# Mutating a nanobody against the CRISPR protein Cas5

The target was the type I-B CRISPR-associated protein Cas5 from Clostridia.

Target sequence: MYNIDRLILFDIKGPMAHFRKYYTNSSSLSYAFPPRTAIMGIIAGMLGYERDSYYDLLSSKNCHIGISIINSIRSIYKTVNYISVISKNDVNGINGHTQIPLEIIVPNDLKINNLCYRIYFWHQNKEVMDDIEKRLAEKDFVYPIYLGLTEFIANVSNYHVFNKGEIREKTSKDYVKISSVCNLDNVEEFGLSFKTENTNLQYVKEIMPLDFTKERESMISAYFLYEKNQGFQNIKLKSPYIELEYKGNIENITFMEA

Starting nanobody, numbered sequentially along the chain: QVQLAETGGGLVQPGGARTLSCAASESVSSLEEMGWYRQAPGKPRELVAEIRRNGDITYGDSLKGRFTISRDNAANTVNLQMNNLAPEDTALYYCNAILESRGRLTKYWGQGTQVTVSS

Backbone model:
């Protein structure tokens, strides 16, 4: 039971993204959406928190974060050149350039020029909630927002605040149409229903960073379940979900925390 | 696109009973959910009861088993039986429905019917 009395929604948009997988050595692979730890960094930047000051404040103990992939996504790979430095003779560039593939996330729909990630946020501290509401309403962020790399500037749009009467915690023994990315710990075994009406659907299970440890030496990870194209999944859940009414439609979400 | 019509409101004495009925322009068996909400003066709208297409029912936290929701496919209505009414149950009662179309869930509301428990 979440006992949430206020929930903030905002979209982050941009033409390209790169959310680096921290364990890759020779190639730069990307997550399909910002992991929870990256979303923590985005929120910290909006509020002006110092780089190493927010790990506990924005941890899963103190707040809930959800994310939906609103626009269909795909990957492209771009080659990046760099000069290897092997010895003092490398100053002349004798070894030449090494090509490294960089995975970049882009919109999959020809009509759509931007990625769109919808972020849902709640914090137990009312002052944090009031501050982020003010900054979103005024578009007054302390630091710019990026979709991973600093070259990928993001814009914020579709800011909305749900109040207690607009937020419902629900349970179901049946499949529920869920808009958000799902933590696999909240999903029943064999709890994904496949729909074969469209052959372009891409379901993914992936391990992603969730939280930083208390000592800030490492990351806590979880498996996430998502679909790249249609904006929802039909899921049997072990736990409650949140029903939101937004612009006349129902969005059912789960938070990234278990 | 879904029209909802509530009936059955009115003045009730404390301890009394009343049945609210909601007729829908769509078949009640084809809607994802139908339900009842209420809003008392100065308070936020709150869930009273809802019934999903598969028959699963959820009641609001404050009702203590006094209310029963049912779906009548023959009459094409969703009904709320309210028993042991108290002044605190005085509110405008709204029917709502959720329609699924092409992967989207849309919520529709009726105009509401007033229930007043006089003391």
């Amino acid at each position: 039971m979440y006992n949430i009395d206020r929930l903030i929604l905002f979209d982050i948009k941009g033409p390209m993204a790169h959310f680096r997988k921290y364990y890759t050595n020779s190639s730069s692979l990307s997550y399909a959406f910002p992991p929870r730890t990256a979303i923590m960094g985005i929120i910290a930047g909006m509020l002006g928190y110092e780089r190493d000051s927010y790990y506990d404040l924005l941890s899963s103990k103190n707040c809930h974060i959800g994310i939906s992939i609103i626009n269909s996504i795909r990957s492209i790979y771009k080659t990046v050149n760099y000069i290897s430095v092997i010895s003092k003779n490398d100053v002349n560039g004798i070894n030449g350039h090494t090509q490294i593939p960089l995975e970049i996330i882009v919109p999959n729909d020809l009509k759509i020029n931007n990625l769109c990630y919808r972020i849902y946020f709640w914090h137990q501290n009312k002052e944090v909630m009031d501050d982020i509401e003010k900054r979103l309403a005024e578009k007054d962020f302390v630091y710019p927002i990026y979709l991973g790399l600093t070259e990928f500037i993001a814009n914020v749009s579709n800011y909305h605040v749900f109040n207690k009467g607009e937020i419902r915690e629900k349970t179901s023994k049946d499949y529920v149409k869920i808009s958000s990315v799902c933590n696999l710990d909240n999903v029943e075994e064999f709890g994904l229903s496949f729909k074969t009406e469209n052959t372009n659907l891409q379901y993914v299970k992936e391990i992603m960073p969730l939280d930083f440890t208390k000592e800030r030496e490492s990351m806590i990870s979880a498996y996430f379940l998502y679909e790249k194209n249609q904006g929802f999944q039909n899921i049997k859940l072990k736990s409650p979900y949140i029903e939101l009414e937004y612009k006349g439609n129902i969005e059912n979400i789960t938070f990234m925390e278990a | 696109q879904v029209q909802l019509a509530e009936t059955g409101g009115g003045l009730v004495q404390p301890g009394g009973a009343r049945t609210l009925s909601c007729a829908a322009s769509e078949s009640v068996s084809s809607l994802e959910e139908m339900g009842w909400y209420r809003q008392a003066p100065g308070k936020p709208r709150e869930l009273v009861a809802e019934i999903r297409r598969n028959g699963d029912i959820t009641y609001g936290d404050s009702l203590k088993g006094r209310f029963t929701i049912s779906r009548d496919n023959a009459a094409n209505t969703v009904n709320l039986q309210m028993n042991n009414l108290a002044p605190e149950d005085t509110a405008l009662y709204y029917c709502n429905a959720i329609l699924e179309s092409r992967g989207r869930l849309t919520k529709y509301w009726g105009q509401g019917t007033q229930v007043t428990v006089s003391s």

All structures and binding changes here were predicted by computer, and none was measured in the lab.

## E50D and T106Q

Pairing E50D in CDR2 with T106Q in CDR3 was computed to be strongly unfavorable relative to the starting design. Nanobody E50 had formed salt bridges with target R168 and K170, while T106 had hydrogen-bonded to target N249. The variant could not be placed reliably on the target. Aspartate keeps the charge but is one carbon shorter, so it may have fallen short of the basic pair, although T106Q could also have been responsible.

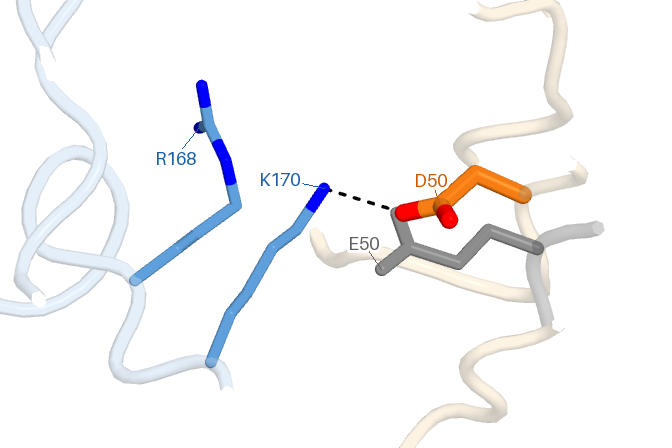
E50D near target R168 and K170, with the old side chain in gray, the new one in orange and target residues in blue. Each close-up shows one of several predicted models, with close polar atoms joined by dashes; the text counts only contacts that most of the models share.

## E33L

On its own, E33L in CDR1 was computed to be highly unfavorable. The nanobody's glutamate had made a salt bridge with target K170, while also lying near the like-charged target E243. With leucine, no dependable binding pose emerged. A hydrocarbon side chain cannot pair with lysine's charge, and that loss apparently outweighed any relief from repulsion.

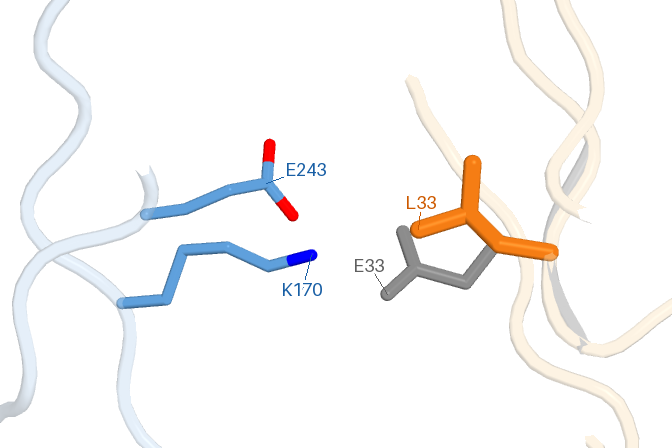
E33L overlaid on the earlier design's pose, with target K170 and E243.

## R52Y and G103A

A large unfavorable change was computed for R52Y in CDR2 with G103A in CDR3. Nanobody R52 had sat near the positive charge of target K170, and G103 had only grazed target K177 and F232. Removing a like-charge pairing might seem helpful, but the variant's placement became uncertain. The old contacts offered little explanation, and the two mutations were not separated.

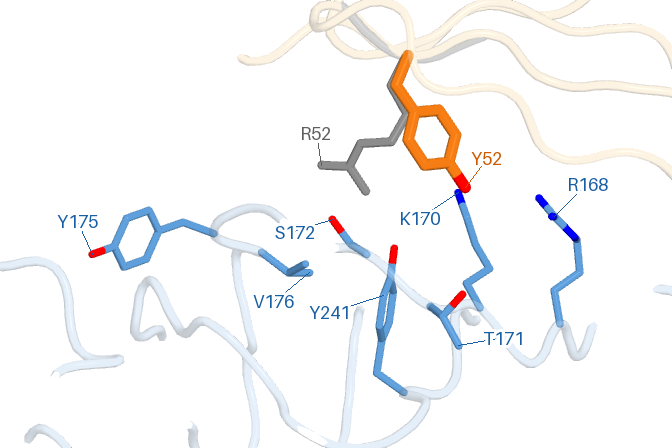
R52Y overlaid on the earlier design's pose, among target residues including R168, K170, S172 and Y175.

## E33D, D56E and G103D

The combination of E33D, D56E and G103D was computed to be about neutral, so it was not kept. Nanobody D33 preserved the salt bridge to target K170, and D103 only brushed target F232. In CDR2, the longer E56 hydrogen-bonded to target S172 and the backbone of K173. Meanwhile, nanobody R52 gained a hydrogen bond to target S172, but K107 lost its salt bridge to target E243 and E50 came close to that same acid. Gains and losses may have canceled.

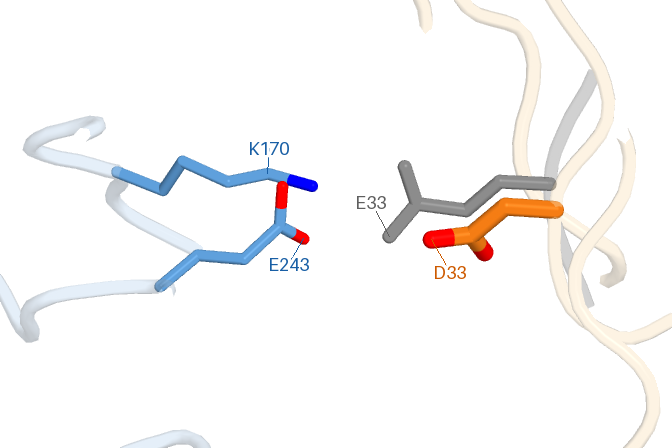
E33D beside target K170 and E243.

## E33Q, E100K and G103S

Together, E33Q, E100K and G103S were computed to be very unfavorable, with no trustworthy pose. Glutamine removed the charge that nanobody E33 had offered target K170. In CDR3, E100K put a positive charge where glutamate had rested against target K177, inviting repulsion. No single mutation could be blamed, but the result agreed with E33L in suggesting that position 33 needed an acid.

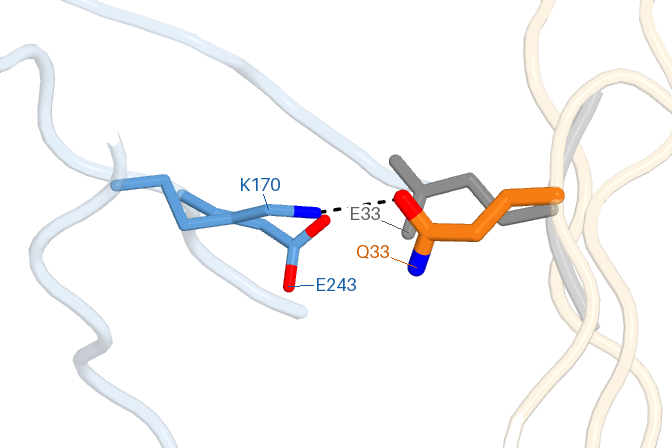
E33Q with target K170 and E243.

## D56E

D56E alone was computed to be favorable and became the running best. The nanobody's aspartate had made only marginal contact with target K173. Glutamate lay against target S172 and K173, hydrogen-bonding to the serine and to the lysine's backbone. The extra methylene probably gave the carboxylate enough reach to engage this loop. It also suggested that E33D, G103D or both had masked the benefit earlier.

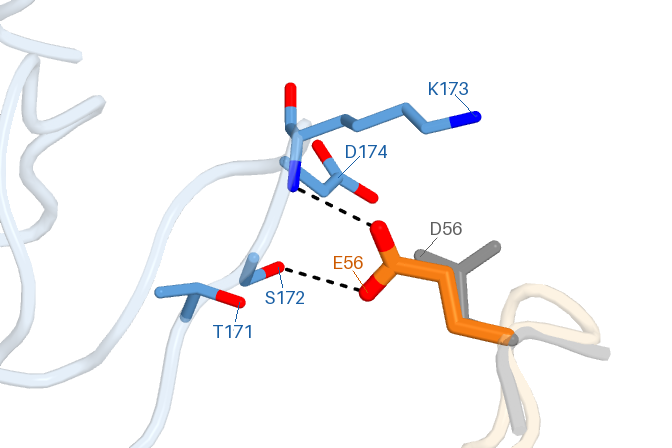
D56E beside the target loop from T171 to D174.

## I98F and T106K

Two CDR3 mutations, I98F and T106K, were computed to be sharply unfavorable against the new running best. Nanobody I98 had nestled against target I250, and T106 had hydrogen-bonded to target N249. The prediction no longer settled on a convincing complex. A phenyl ring may have crowded the isoleucine contact, or the long, charged lysine may have been a poor substitute for threonine's hydroxyl.

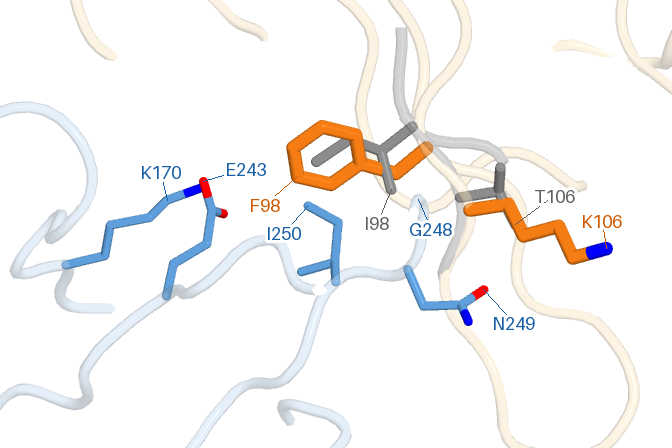
I98F and T106K near target residues including G248, N249 and I250.

## N54G and E56L

For N54G with E56L, both in CDR2, the computed effect was strongly unfavorable. Nanobody N54 was only lightly touching target D174 in the running best, whereas E56 held the hydrogen bonds to target S172 and K173. No reliable pose was found. Leucine's side chain cannot make those bonds, which was a plausible cause, though glycine may also have loosened the loop.

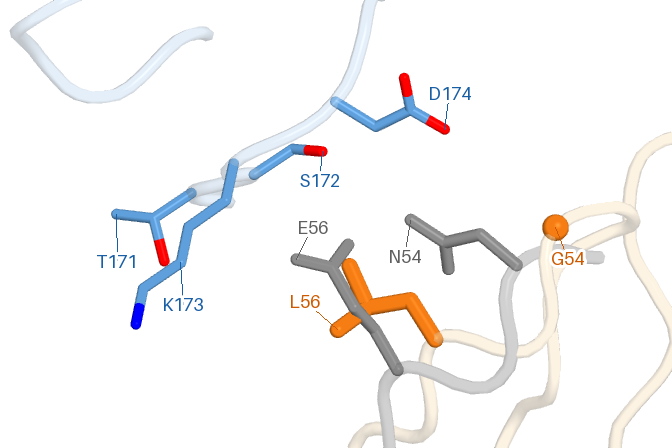
E56L and N54G alongside target T171, S172, K173 and D174.

## R53Y and N54S

The adjacent CDR2 mutations R53Y and N54S were computed to be strongly favorable, and both joined D56E in the running best. Nanobody R53 had lacked a consistent partner, but Y53 hydrogen-bonded to the backbone of target Y175. The small S54 sat against target D174 and hydrogen-bonded to it, a natural pairing of hydroxyl and carboxylate.

Other nanobody residues responded too. R52 gained a hydrogen bond to the target Y175 backbone and lost its close approach to target K170, while E32 in CDR1 formed a salt bridge with target K177. E56 ended up near the like-charged target D174. The loop seemed better seated overall, but the credit belonged to the pair.

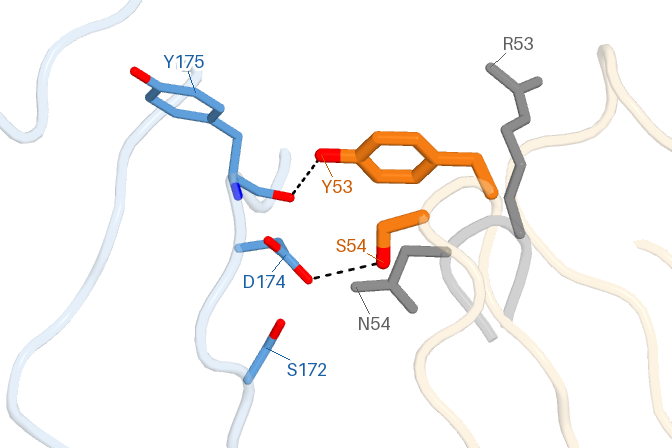
N54S and R53Y with target S172, D174 and Y175.

## E100F

As a single mutation, E100F was computed to be very unfavorable. Nanobody E100 had lain against target K177, but the phenylalanine found no lasting contact and the nanobody shifted on the target. The hydrogen bond from nanobody R52 to target S172 also disappeared. In this version of CDR3, the ring apparently was not accommodated in the existing pose.

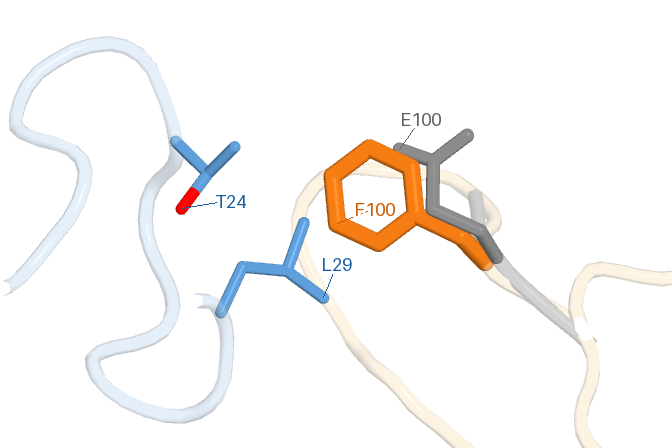
E100F with the old nanobody laid onto the new pose, showing target T24 and L29.

## E100F, R104K and K107R

Combining E100F with R104K and K107R was computed to be favorable, and all three CDR3 mutations were carried forward. This time nanobody F100 settled against target K177, E197 and F232, where a ring could use both an aromatic neighbor and the hydrocarbon stems of charged side chains. K104, like the arginine before it, only skimmed target N249.

Nanobody K107 had by now been pairing with target E245. R107 paired with target E243 instead and kept the contact with I250, despite approaching the positive target R168. Since E100F alone had been so unfavorable, one or both companion mutations probably helped the loop present the ring.

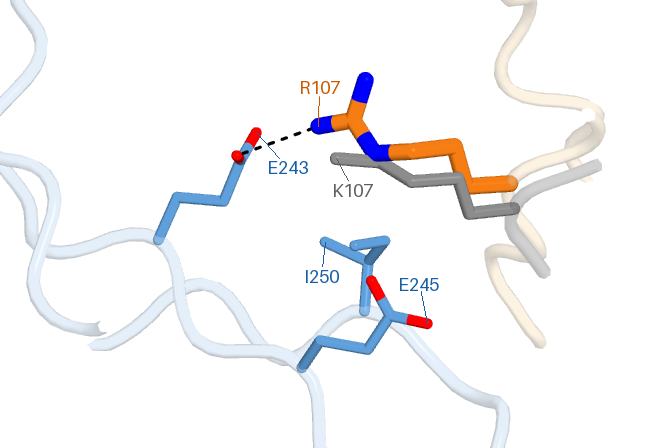
K107R with target E243, E245 and I250.

## I57A

I57A in CDR2 was computed to make essentially no difference and was not adopted. Neither side chain made persistent contact with the target, which fitted the indifference to size. Nearby, nanobody R52 gained a salt bridge to target D174, while S54 lost its close packing against that residue.

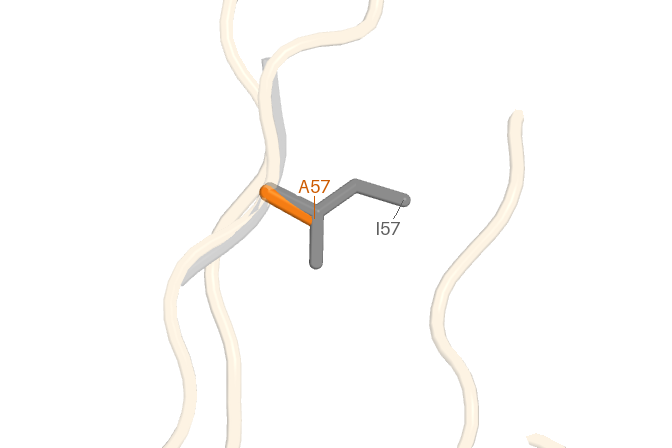
I57A, with no target residue close enough to be drawn.

## L105F

Enlarging CDR3's L105 to phenylalanine was computed to be highly unfavorable. Both nanobody residues contacted target K177 and I250 and made a backbone-to-backbone hydrogen bond with I250. The variant even added contacts, from nanobody I98 to target I250 and from R107 to target E245, including a salt bridge. The contacts therefore did not explain the result, though the rigid ring may have fitted less comfortably than leucine.

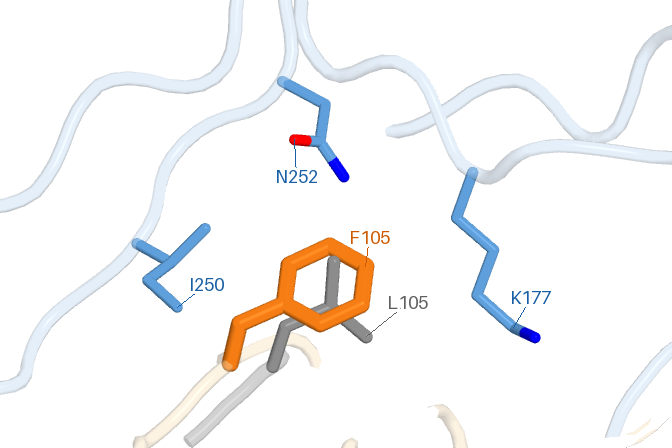
L105F near target K177, I250 and N252.

## R102H

The computed effect of R102H in CDR3 was roughly neutral, leaving the running best unchanged. The nanobody's arginine had only just reached target E197, and histidine had no regular partner. That glancing contact seemed to have contributed little.

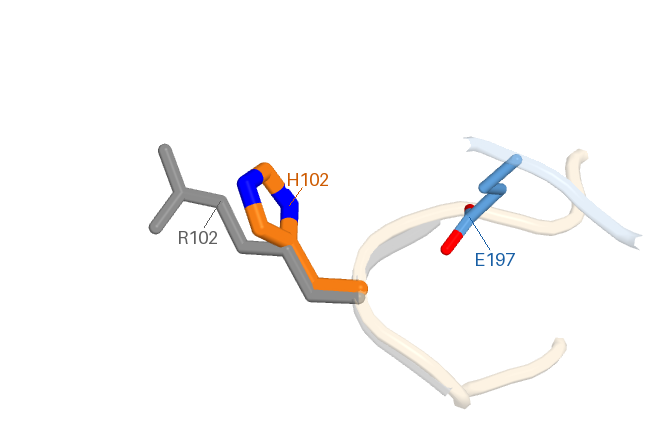
R102H with target E197.

## Y53R, E56D and F100E

Restoring three starting residues through Y53R, E56D and F100E was computed to be strongly unfavorable. Nanobody R53 lost tyrosine's hydrogen bond to the target Y175 backbone and sat near the positive target K177. R52 also lost its bond to Y175 and again approached target K170, although it gained a hydrogen bond to target Y241.

Nanobody D56 kept the loop hydrogen bonds but no longer fitted closely against target S172. E100 formed a salt bridge with target K177 and still touched F232, but lost E197. The new polar contacts apparently did not make up for the combined losses.

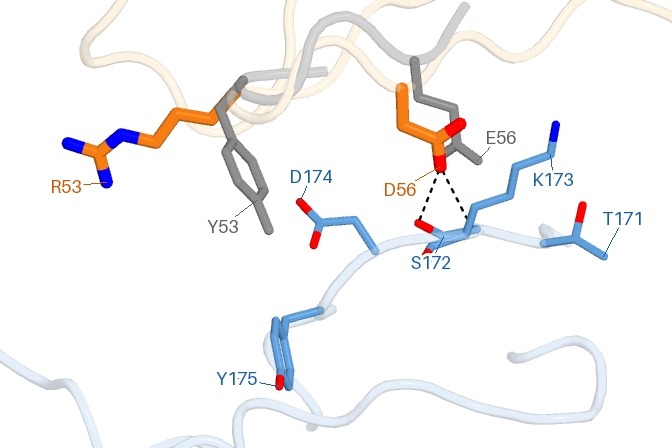
E56D and Y53R beside the target stretch from T171 to Y175.

## E56R, F100E and S101W

A large unfavorable effect was computed for E56R, F100E and S101W together. Nanobody R56 leaned on target K173 without glutamate's hydrogen bonds. E100 retained only target K177, giving up the ring's contacts with E197 and F232. W101 found no stable partner where serine had grazed target E197. Nanobody R52 and Y53 gained contacts with target D174, seemingly too little to compensate.

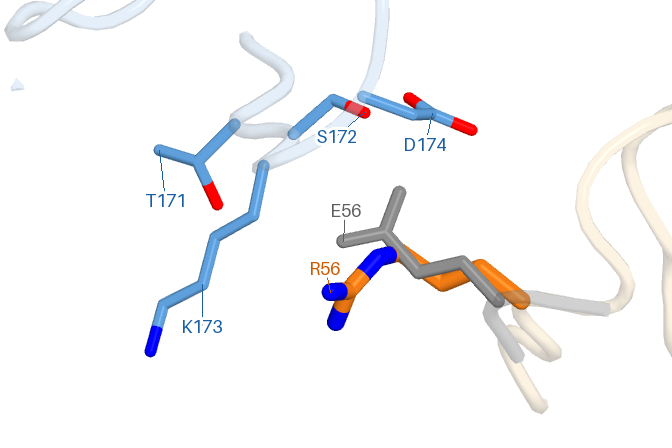
E56R from the triple variant, with target T171, S172, K173 and D174.

## E56R

By itself, E56R was computed to be unfavorable, though less severely than the triple variant. The arginine again touched target K173 but lost the hydrogen bonds to S172 and the K173 backbone. Reversing the charge removed the like-charge pairing with target D174, and nanobody R52 gained a salt bridge there. Even so, glutamate's hydrogen bonding appeared to be worth more.

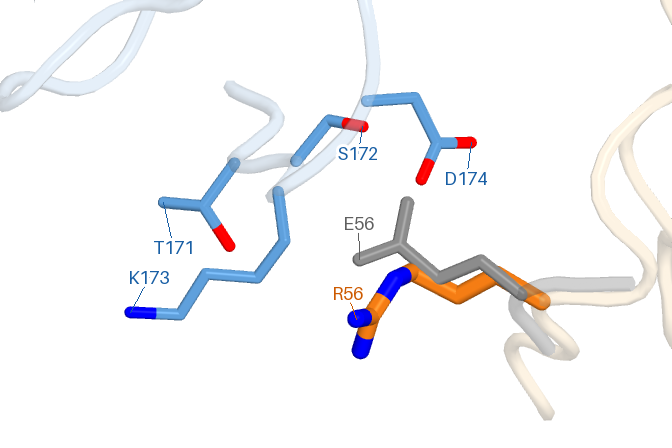
E56R as a single mutation, with target T171, S172, K173 and D174.

## The final design

The overall best carried R53Y, N54S, D56E, E100F, R104K and K107R. It was computed to be far more favorable than the start, with a confidently predicted interface.

Final sequence: QVQLAETGGGLVQPGGARTLSCAASESVSSLEEMGWYRQAPGKPRELVAEIRYSGEITYGDSLKGRFTISRDNAANTVNLQMNNLAPEDTALYYCNAILFSRGKLTRYWGQGTQVTVSS

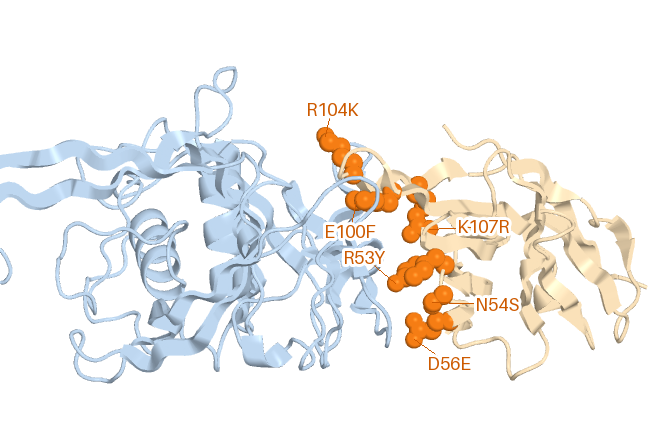
The final complex, with the target in pale blue, the nanobody in pale orange and the mutated side chains as orange spheres.

## What this target wants from a binder

The predictions favored acids facing the target's basic residues: nanobody E33 and E50 at target K170, with E50 also reaching R168. Nanobody Y37 hydrogen-bonded to target R168 and E32 paired with target K177, though neither was varied.

Along target S172 to Y175, they favored hydrogen bonding from CDR2. Glutamate at nanobody position 56 beat both aspartate and arginine. Y53 and S54 helped as a pair, with R52 joining Y53 in bonding to the target backbone.

In CDR3, they favored leucine at 105 against target K177 and I250, and a basic residue at 107 near target E243. Phenylalanine at 100 suited target K177, E197 and F232, but helped only in the company of K104 and R107. Nanobody positions 57 and 102 tolerated the substitutions tried.

The changes to avoid, by these predictions, were removing the charge at nanobody position 33, reversing it at 56, putting phenylalanine at 105, and introducing F100 alone. Mutations at 50, 52, 98 and 106 also warranted caution, although they were unfavorable only in combinations and were never tested singly.